Substitutions in a minibinder against a nonstructural protein

The target is a nonstructural protein, possibly represented here by a single domain, and the binder is a helical miniprotein of 69 residues.

Target sequence: MIHYQFSIYDSKAGAYLPPFILPREEMAIRTFGDCINATDHQFSLHPEDYTLFRLGTWDDETARFTPEANGPHPVGNGVEFIRHQSPDYDHAAETSQDPKLETFSHEPSVLTSATGSNSTE

Starting binder: SRSERELRELARRVLRRLREKYPAFRSGRLGKSPKTAEIIRRAILEEAPDMSEEEAERFARRFFAGYLQ

Backbone model:
Amino acid sequence: MIHYQFSIYDSKAGAYLPPFILPREEMAIRTFGDCINATDHQFSLHPEDYTLFRLGTWDDETARFTPEANGPHPVGNGVEFIRHQSPDYDHAAETSQDPKLETFSHEPSVLTSATGSNSTE
Amino acid sequence: SRSERELRELARRVLRRLREKYPAFRSGRLGKSPKTAEIIRRAILEEAPDMSEEEAERFARRFFAGYLQ
Repeated sequence: MIHYQFSIYDSKAGAYLPPFILPREEMAIRTFGDCINATDHQFSLHPEDYTLFRLGTWDDETARFTPEANGPHPVGNGVEFIRHQSPDYDHAAETSQDPKLETFSHEPSVLTSATGSNSTE
Repeated sequence: SRSERELRELARRVLRRLREKYPAFRSGRLGKSPKTAEIIRRAILEEAPDMSEEEAERFARRFFAGYLQ
């Protein structure tokens, strides 16, 4: 089965955060969107600093990773995932809400809430 | 002078314009290059013609860094 590998570029750190693997891109979009819209997640405090990238595919039968042909593919910047009620809101940032995240093949720390927050500010 | 909410809304409009006008941007075929930076700056000024070149460059560095790195 083919999985997809993702990362989040942190423009303030100048680095990609630790990568994570999900079966489908829609799951990455939903989970990142939840982080952007969480009450106290670091992504929600500065959404413009975080860009979701698809890095390539991973085949769980061969352990083969195939990178994107043109390098990391930008899925979207955090501002595109902000959920607003404004008439100017761009629906391109809204994606399907399902499925459940309990089936992650990995639990990437960058997508978990609260305990990864900067509480020392 | 725009609020943070207005800047984020502007960024969403610019991204939509880029994806509509440049299929290669949407598909990820545009590389990270000076040409991509120029396309982004132009789209910013098309959506916000009151911005100076300097303002548009600051806006691009803030909201489009992931596309320019």

The target's site includes a strand from His73 to Asn77, short helices bearing Pro47, Glu48, Val79 and Glu80, and the strand residues Tyr9 and Tyr16. The binder meets it mainly through helices 1 and 4. All structures and effects on binding described here are computed, not measured in a laboratory.

Each design is built on the current lead, initially the starting binder, and compared with it. Substitutions always refer to the binder.

1. R12M/R29Y. Arg12 in helix 1 rests against target Val79 and Glu80 and hydrogen bonds to His84, while the loop residue Arg29 grazes target Asn70. Predicted affinity falls sharply, and the lead is unchanged. No reliable binding mode emerges. Methionine cannot reproduce arginine's hydrogen bonding, a plausible cause, although Tyr29 may contribute.

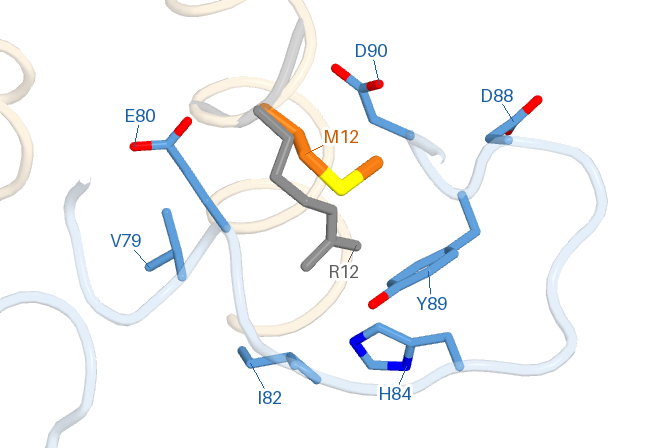
R12M laid onto the earlier pose near target Val79, Glu80 and His84, with the old side chain gray, the new one orange and target residues blue. These views use one predicted model apiece and draw its polar contacts as dashes; the description keeps to bonds found in a majority of the models.

2. G28E/A65Y. Gly28, in a loop, brushes target His73, and Ala65 in helix 4 lightly touches target Tyr9 and Ser11. The pair brings a large predicted loss and is dropped. The binder cannot be placed with confidence. Both positions may lack room for a larger residue, but their effects are not separated.

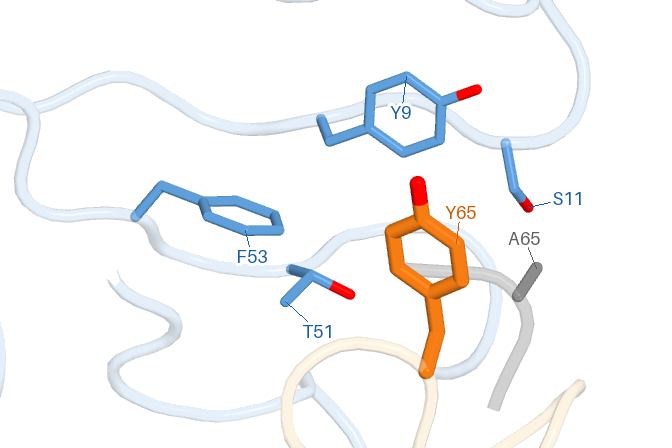
A65Y beside target Tyr9, Ser11, Thr51 and Phe53.

3. A11E/R12G. In helix 1, Ala11 has a marginal contact with target Val79, and Arg12 reaches Val79, Glu80 and His84. The modelled interface deteriorates severely, leaving no dependable pose, and neither substitution is kept. Glycine removes the arginine side chain and tends to weaken helices, while glutamate brings charge near a hydrophobic residue. Either could be responsible.

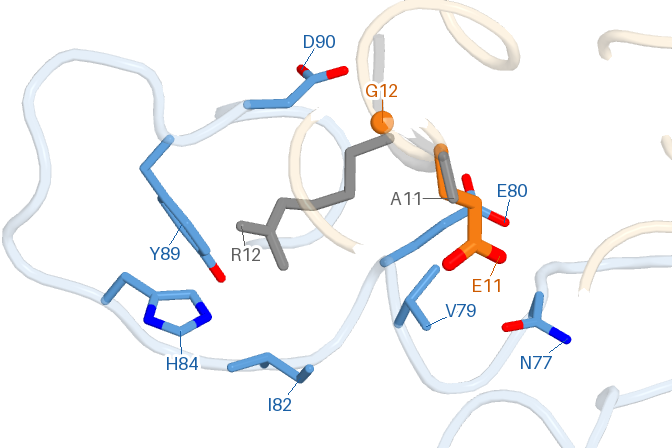
A11E/R12G laid onto the earlier pose near target Val79, Glu80 and His84.

4. A60L. Ala60 in helix 4 has no persistent contact with the target. Predicted affinity is essentially unchanged, and the lead stays. Leu60 makes no lasting contact either, so its extra hydrophobic surface apparently has nothing on the target to cover.

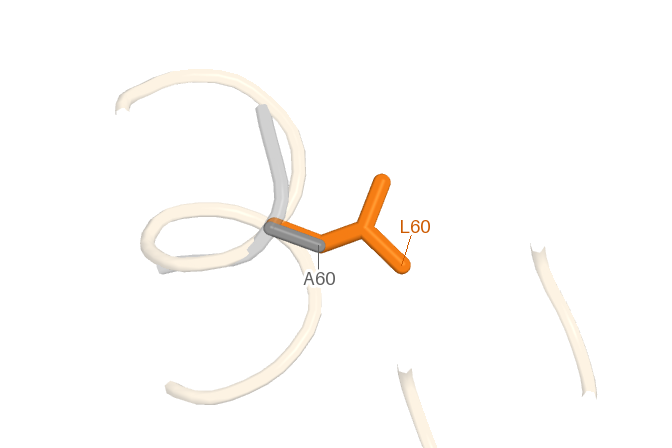
A60L, with no target residue close enough to be drawn.

5. R8Q. Arg8 in helix 1 lies against target Pro47 and Val79 and forms a salt bridge with Glu48. Predicted affinity decreases steeply, so arginine is retained. The variant has no well-defined pose. Glutamine is shorter and neutral, suggesting that this position needs both reach across the hydrophobic residues and a charge to pair with Glu48.

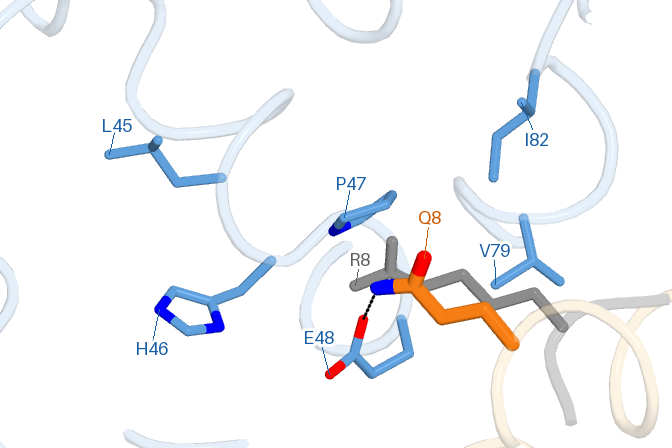
R8Q near target Pro47, Glu48 and Val79.

6. G28Q. The loop residue Gly28 only skims target His73. The result is a large predicted loss with no trustworthy pose, and Gly28 stays. Both glutamate and neutral glutamine now accompany a loss here, so charge alone is an unlikely explanation. The loop may need glycine's backbone freedom or its small size.

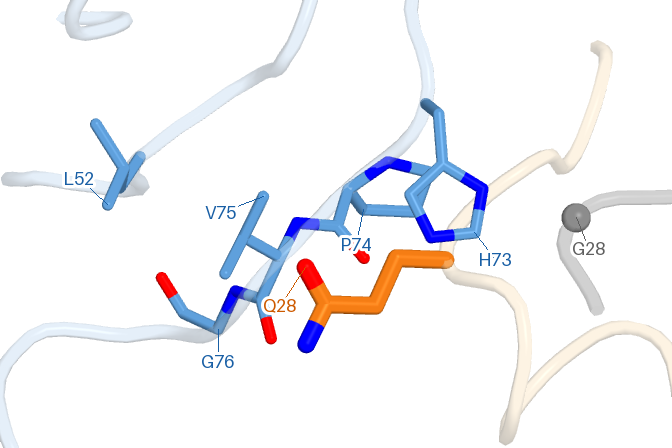
G28Q laid onto the earlier pose near target His73, Pro74 and Val75.

7. L15R/K32Y. Leu15 in helix 1 sits against target Glu80, whereas the loop residue Lys32 has no regular target contact. The modelled interface deteriorates greatly, and the pair is discarded. No convincing pose remains. Arginine could in principle pair with Glu80, but losing leucine's nonpolar packing may cost more. An effect of Tyr32 cannot be excluded.

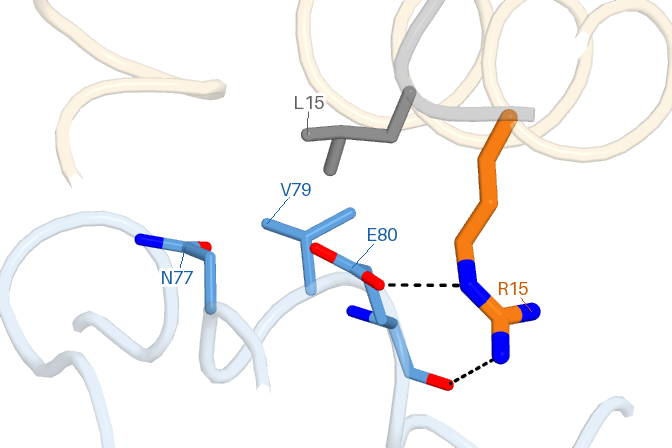
L15R near target Asn77, Val79 and Glu80.

8. E4N/R26M. Glu4 in helix 1 lies close to the like charge of target Glu48, and Arg26 in helix 2 grazes target His73. Predicted affinity rises, and this design becomes the current lead. Asn4 has no stable target contact, while Met26 forms a backbone hydrogen bond with His73. Relief of charge repulsion and a better seated helix 2 are both plausible, and neither is tested alone.

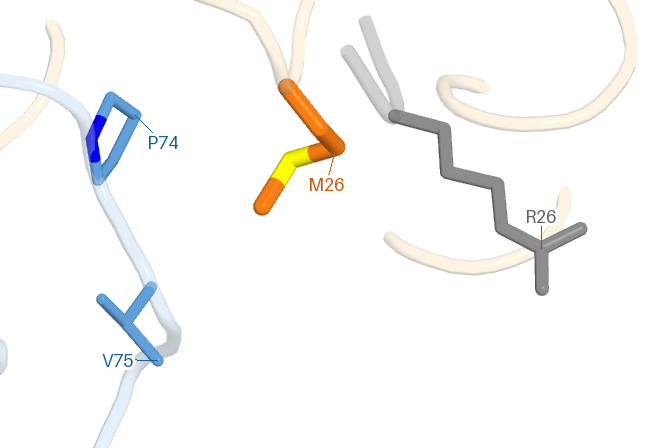
R26M near target Pro74 and Val75.

9. N4Y/A65I. Asn4 does not engage the target consistently, and Ala65 brushes target Tyr9 and Ser11. A large predicted loss follows, with no reliable pose, so the lead stands. This is another enlargement of Ala65, and β-branched isoleucine may crowd the target or strain helix 4. Tyr4 could also be at fault.

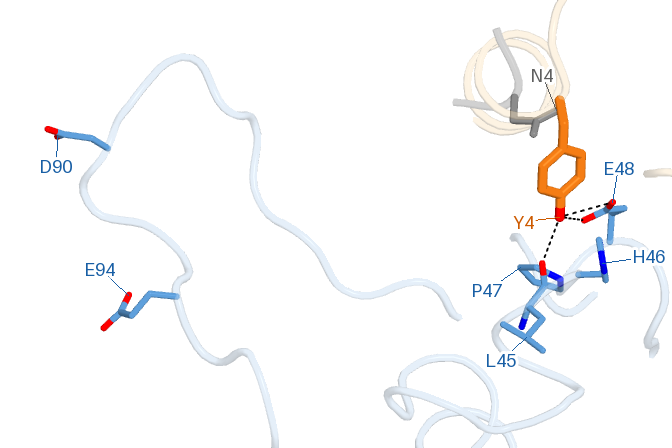
N4Y near target Pro47, Glu48 and Asp90.

10. R5N. Arg5 in helix 1 makes no sustained target contact. Predicted affinity holds about level, and the substitution is not adopted. Asn5 also stays clear of the target, suggesting that the charge here is dispensable. Binder Arg8 gains a hydrogen bond to the backbone of target Leu45, without evident benefit.

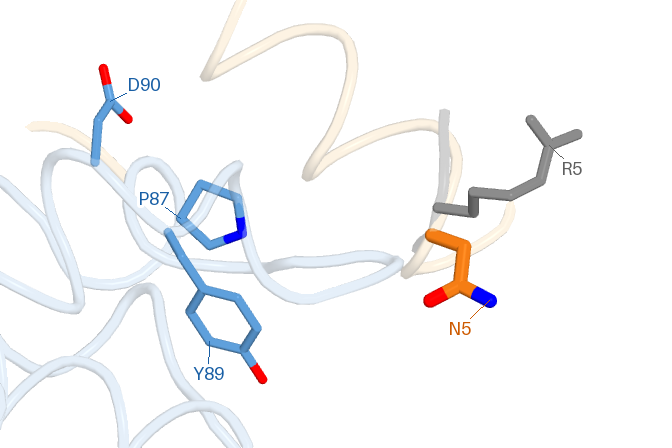
R5N with target Pro87, Tyr89 and Asp90.

11. N4L. Asn4, near the start of helix 1, has no lasting partner on the target. There is no appreciable predicted gain or loss, and Asn4 remains. Leu4 just reaches target Glu48, and binder Arg8 again bonds to the backbone of target Leu45. Position 4 seems peripheral enough to accept either neutral residue.

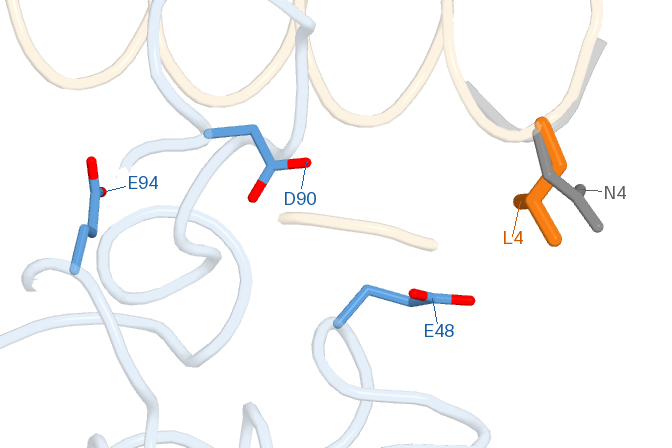
N4L near target Glu48, Asp90 and Glu94.

12. N4E/R12E. Asn4 lacks a regular contact, while Arg12 in the current lead rests on target Val79 and hydrogen bonds to its backbone. Predicted affinity drops heavily, and the pair is rejected. The binder has no dependable placement. Glu4 was compatible with a pose in the starting binder, so suspicion falls mainly on Glu12, which cannot donate that bond and brings negative charge toward target Glu80.

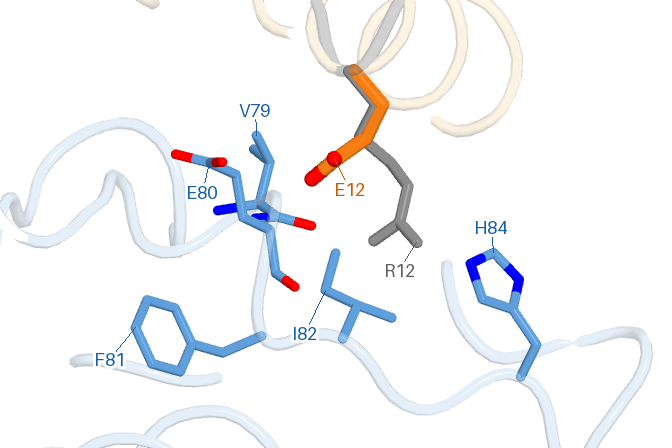
R12E laid onto the earlier pose near target Val79, Glu80 and Ile82.

13. A65V/Y67F. In helix 4, Ala65 lightly contacts target Tyr9 and Ser11, and Tyr67 lies against target Pro74. The modelled interface deteriorates markedly, no secure pose is found, and the lead is kept. Valine may be too bulky, like the other replacements for Ala65. Phenylalanine, however, lacks the hydroxyl that probably made Tyr67's bonds to target Asn77 and Glu80 in the starting binder, so the cause is unresolved.

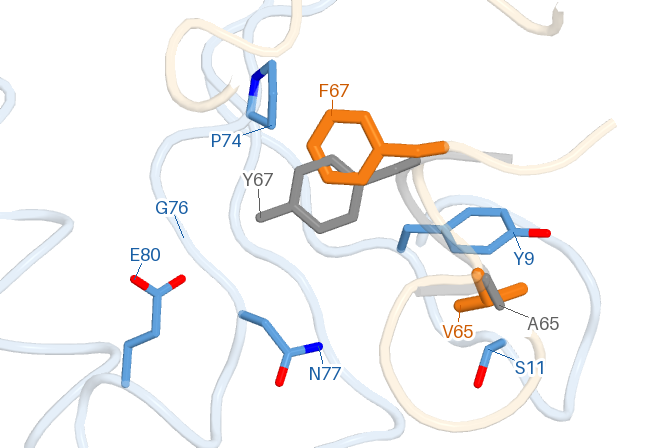
A65V/Y67F laid onto the earlier pose near target Tyr9, Ser11, Pro74, Asn77 and Glu80.

14. R5V/S27D. Arg5 has no persistent target contact, and Ser27 in helix 2 makes a backbone hydrogen bond with target His73. The pair yields a clear predicted gain and becomes the current lead. Val5 remains out of steady contact and Asp27 keeps the same bond, so the contacts do not explain the gain or assign it to either substitution.

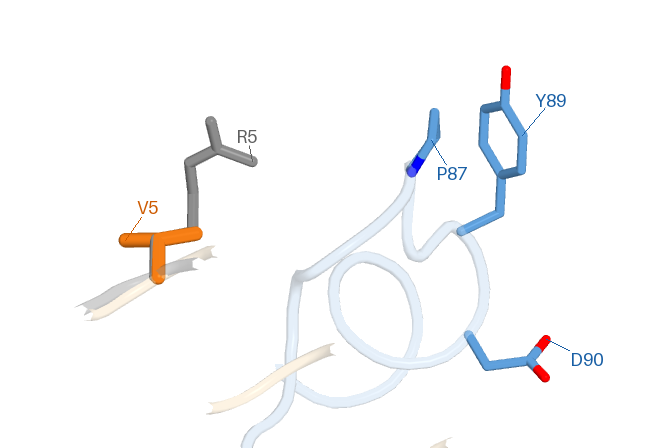
R5V with target Pro87, Tyr89 and Asp90.

15. L15F. Leu15 in helix 1 packs against target Glu80. Predicted affinity increases substantially, making this design the current lead. Phe15 keeps that contact and extends to target Asn77 and Val79. The broad aromatic ring probably fills space that leucine left open.

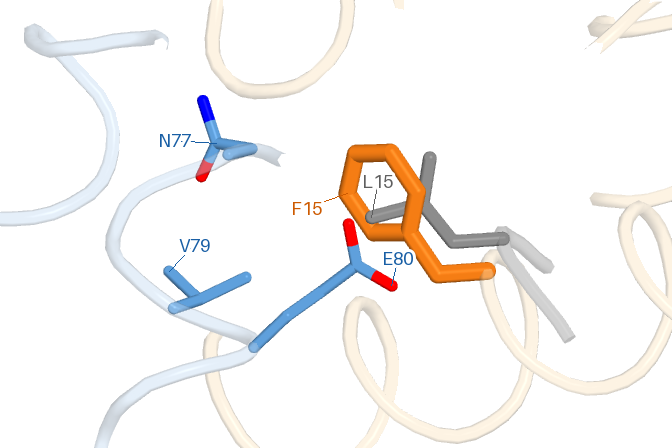
L15F near target Asn77, Val79 and Glu80.

16. D27P. Asp27 in helix 2 holds target His73 through a backbone hydrogen bond. Predicted affinity falls, and Asp27 is retained. Pro27 loses the bond and only grazes His73. Serine and aspartate both support this bond, so the likely cause is proline's missing amide hydrogen or its constrained backbone.

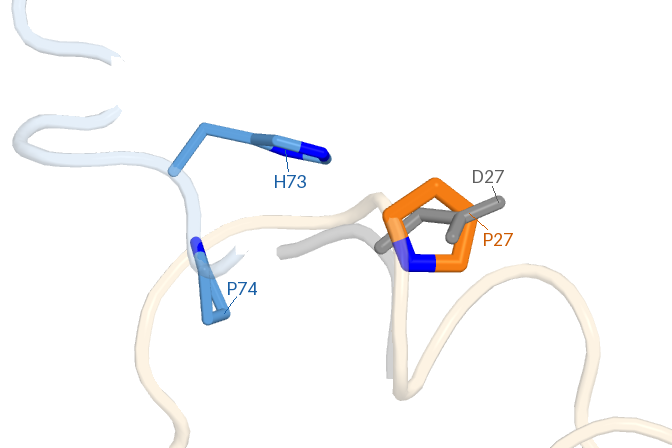
D27P beside target His73 and Pro74.

17. R19Y. Arg19 in helix 1 forms a salt bridge with target Glu80 and a hydrogen bond to the backbone of Val75. The outcome is a large predicted loss, and the lead is unchanged. Tyr19 packs against target Pro74, Gly76 and Glu80 and hydrogen bonds to Glu80 and the Asn77 backbone, but the binder shifts. Its Arg12 and Met26 gain packing, while its Arg8 moves to target Ile82, leaving Pro47, Val79 and the Glu48 salt bridge. The new contacts apparently cannot compensate for losing the original grip of Arg8 and Arg19.

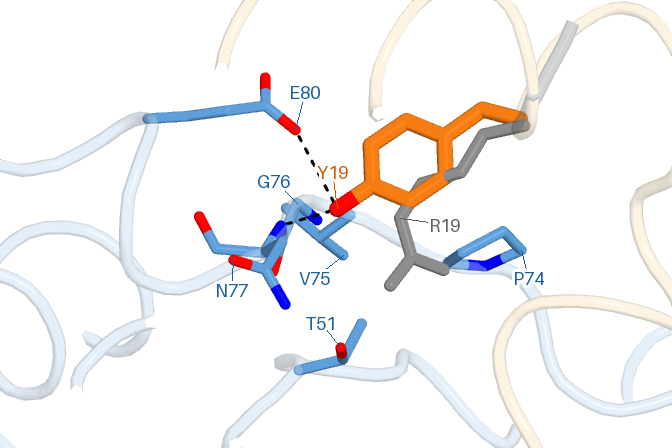
R19Y, with the old binder laid onto the new pose, near target Pro74, Val75, Gly76, Asn77 and Glu80.

Design 15 is the best overall and carries E4N/R5V/L15F/R26M/S27D. Its modelled interface is confident, and its predicted affinity is far above that of the starting binder.

Final binder: SRSNVELRELARRVFRRLREKYPAFMDGRLGKSPKTAEIIRRAILEEAPDMSEEEAERFARRFFAGYLQ

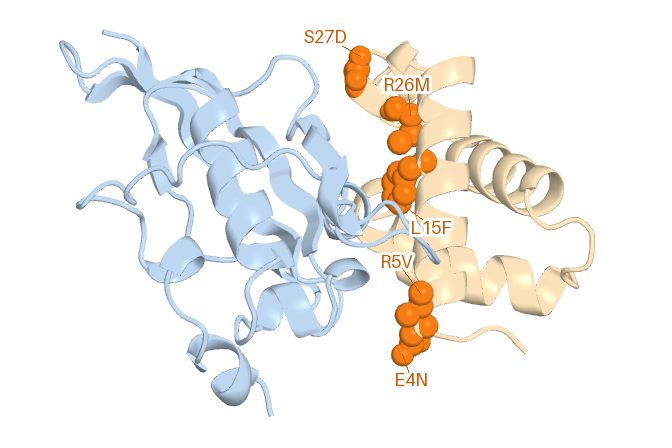
The final complex, with the target pale blue, the binder pale orange and side chains that differ from the start as orange spheres.

The predictions favor a binder that pairs arginines with the target's glutamates and covers the surface around its Val79. In helix 1, that means Arg8 for Glu48, Arg19 for Glu80 and an aromatic Phe15 against Asn77, Val79 and Glu80. Arg12, which bonds to the backbones of target Val79 and Ile82, also appears worth keeping, though it was only replaced alongside other residues.

Binder position 27 favors a residue able to keep the backbone bond with target His73, and position 28 favors glycine. Toward the C terminus, binder Arg62 pairs with Glu48, Phe63 covers Glu48 and Val79, Tyr67 meets Pro74, and Gln69 meets Tyr9 and Tyr16. None of these four was tested alone. Positions 4, 5 and 60 tolerate some variation.

The predictions argue against removing the interface arginines, placing proline at 27, or adding local contacts that displace the binder. More tentatively, since the evidence comes from paired substitutions, they also disfavor acidic residues facing the target's glutamates, arginine at 15 and anything larger than alanine at 65.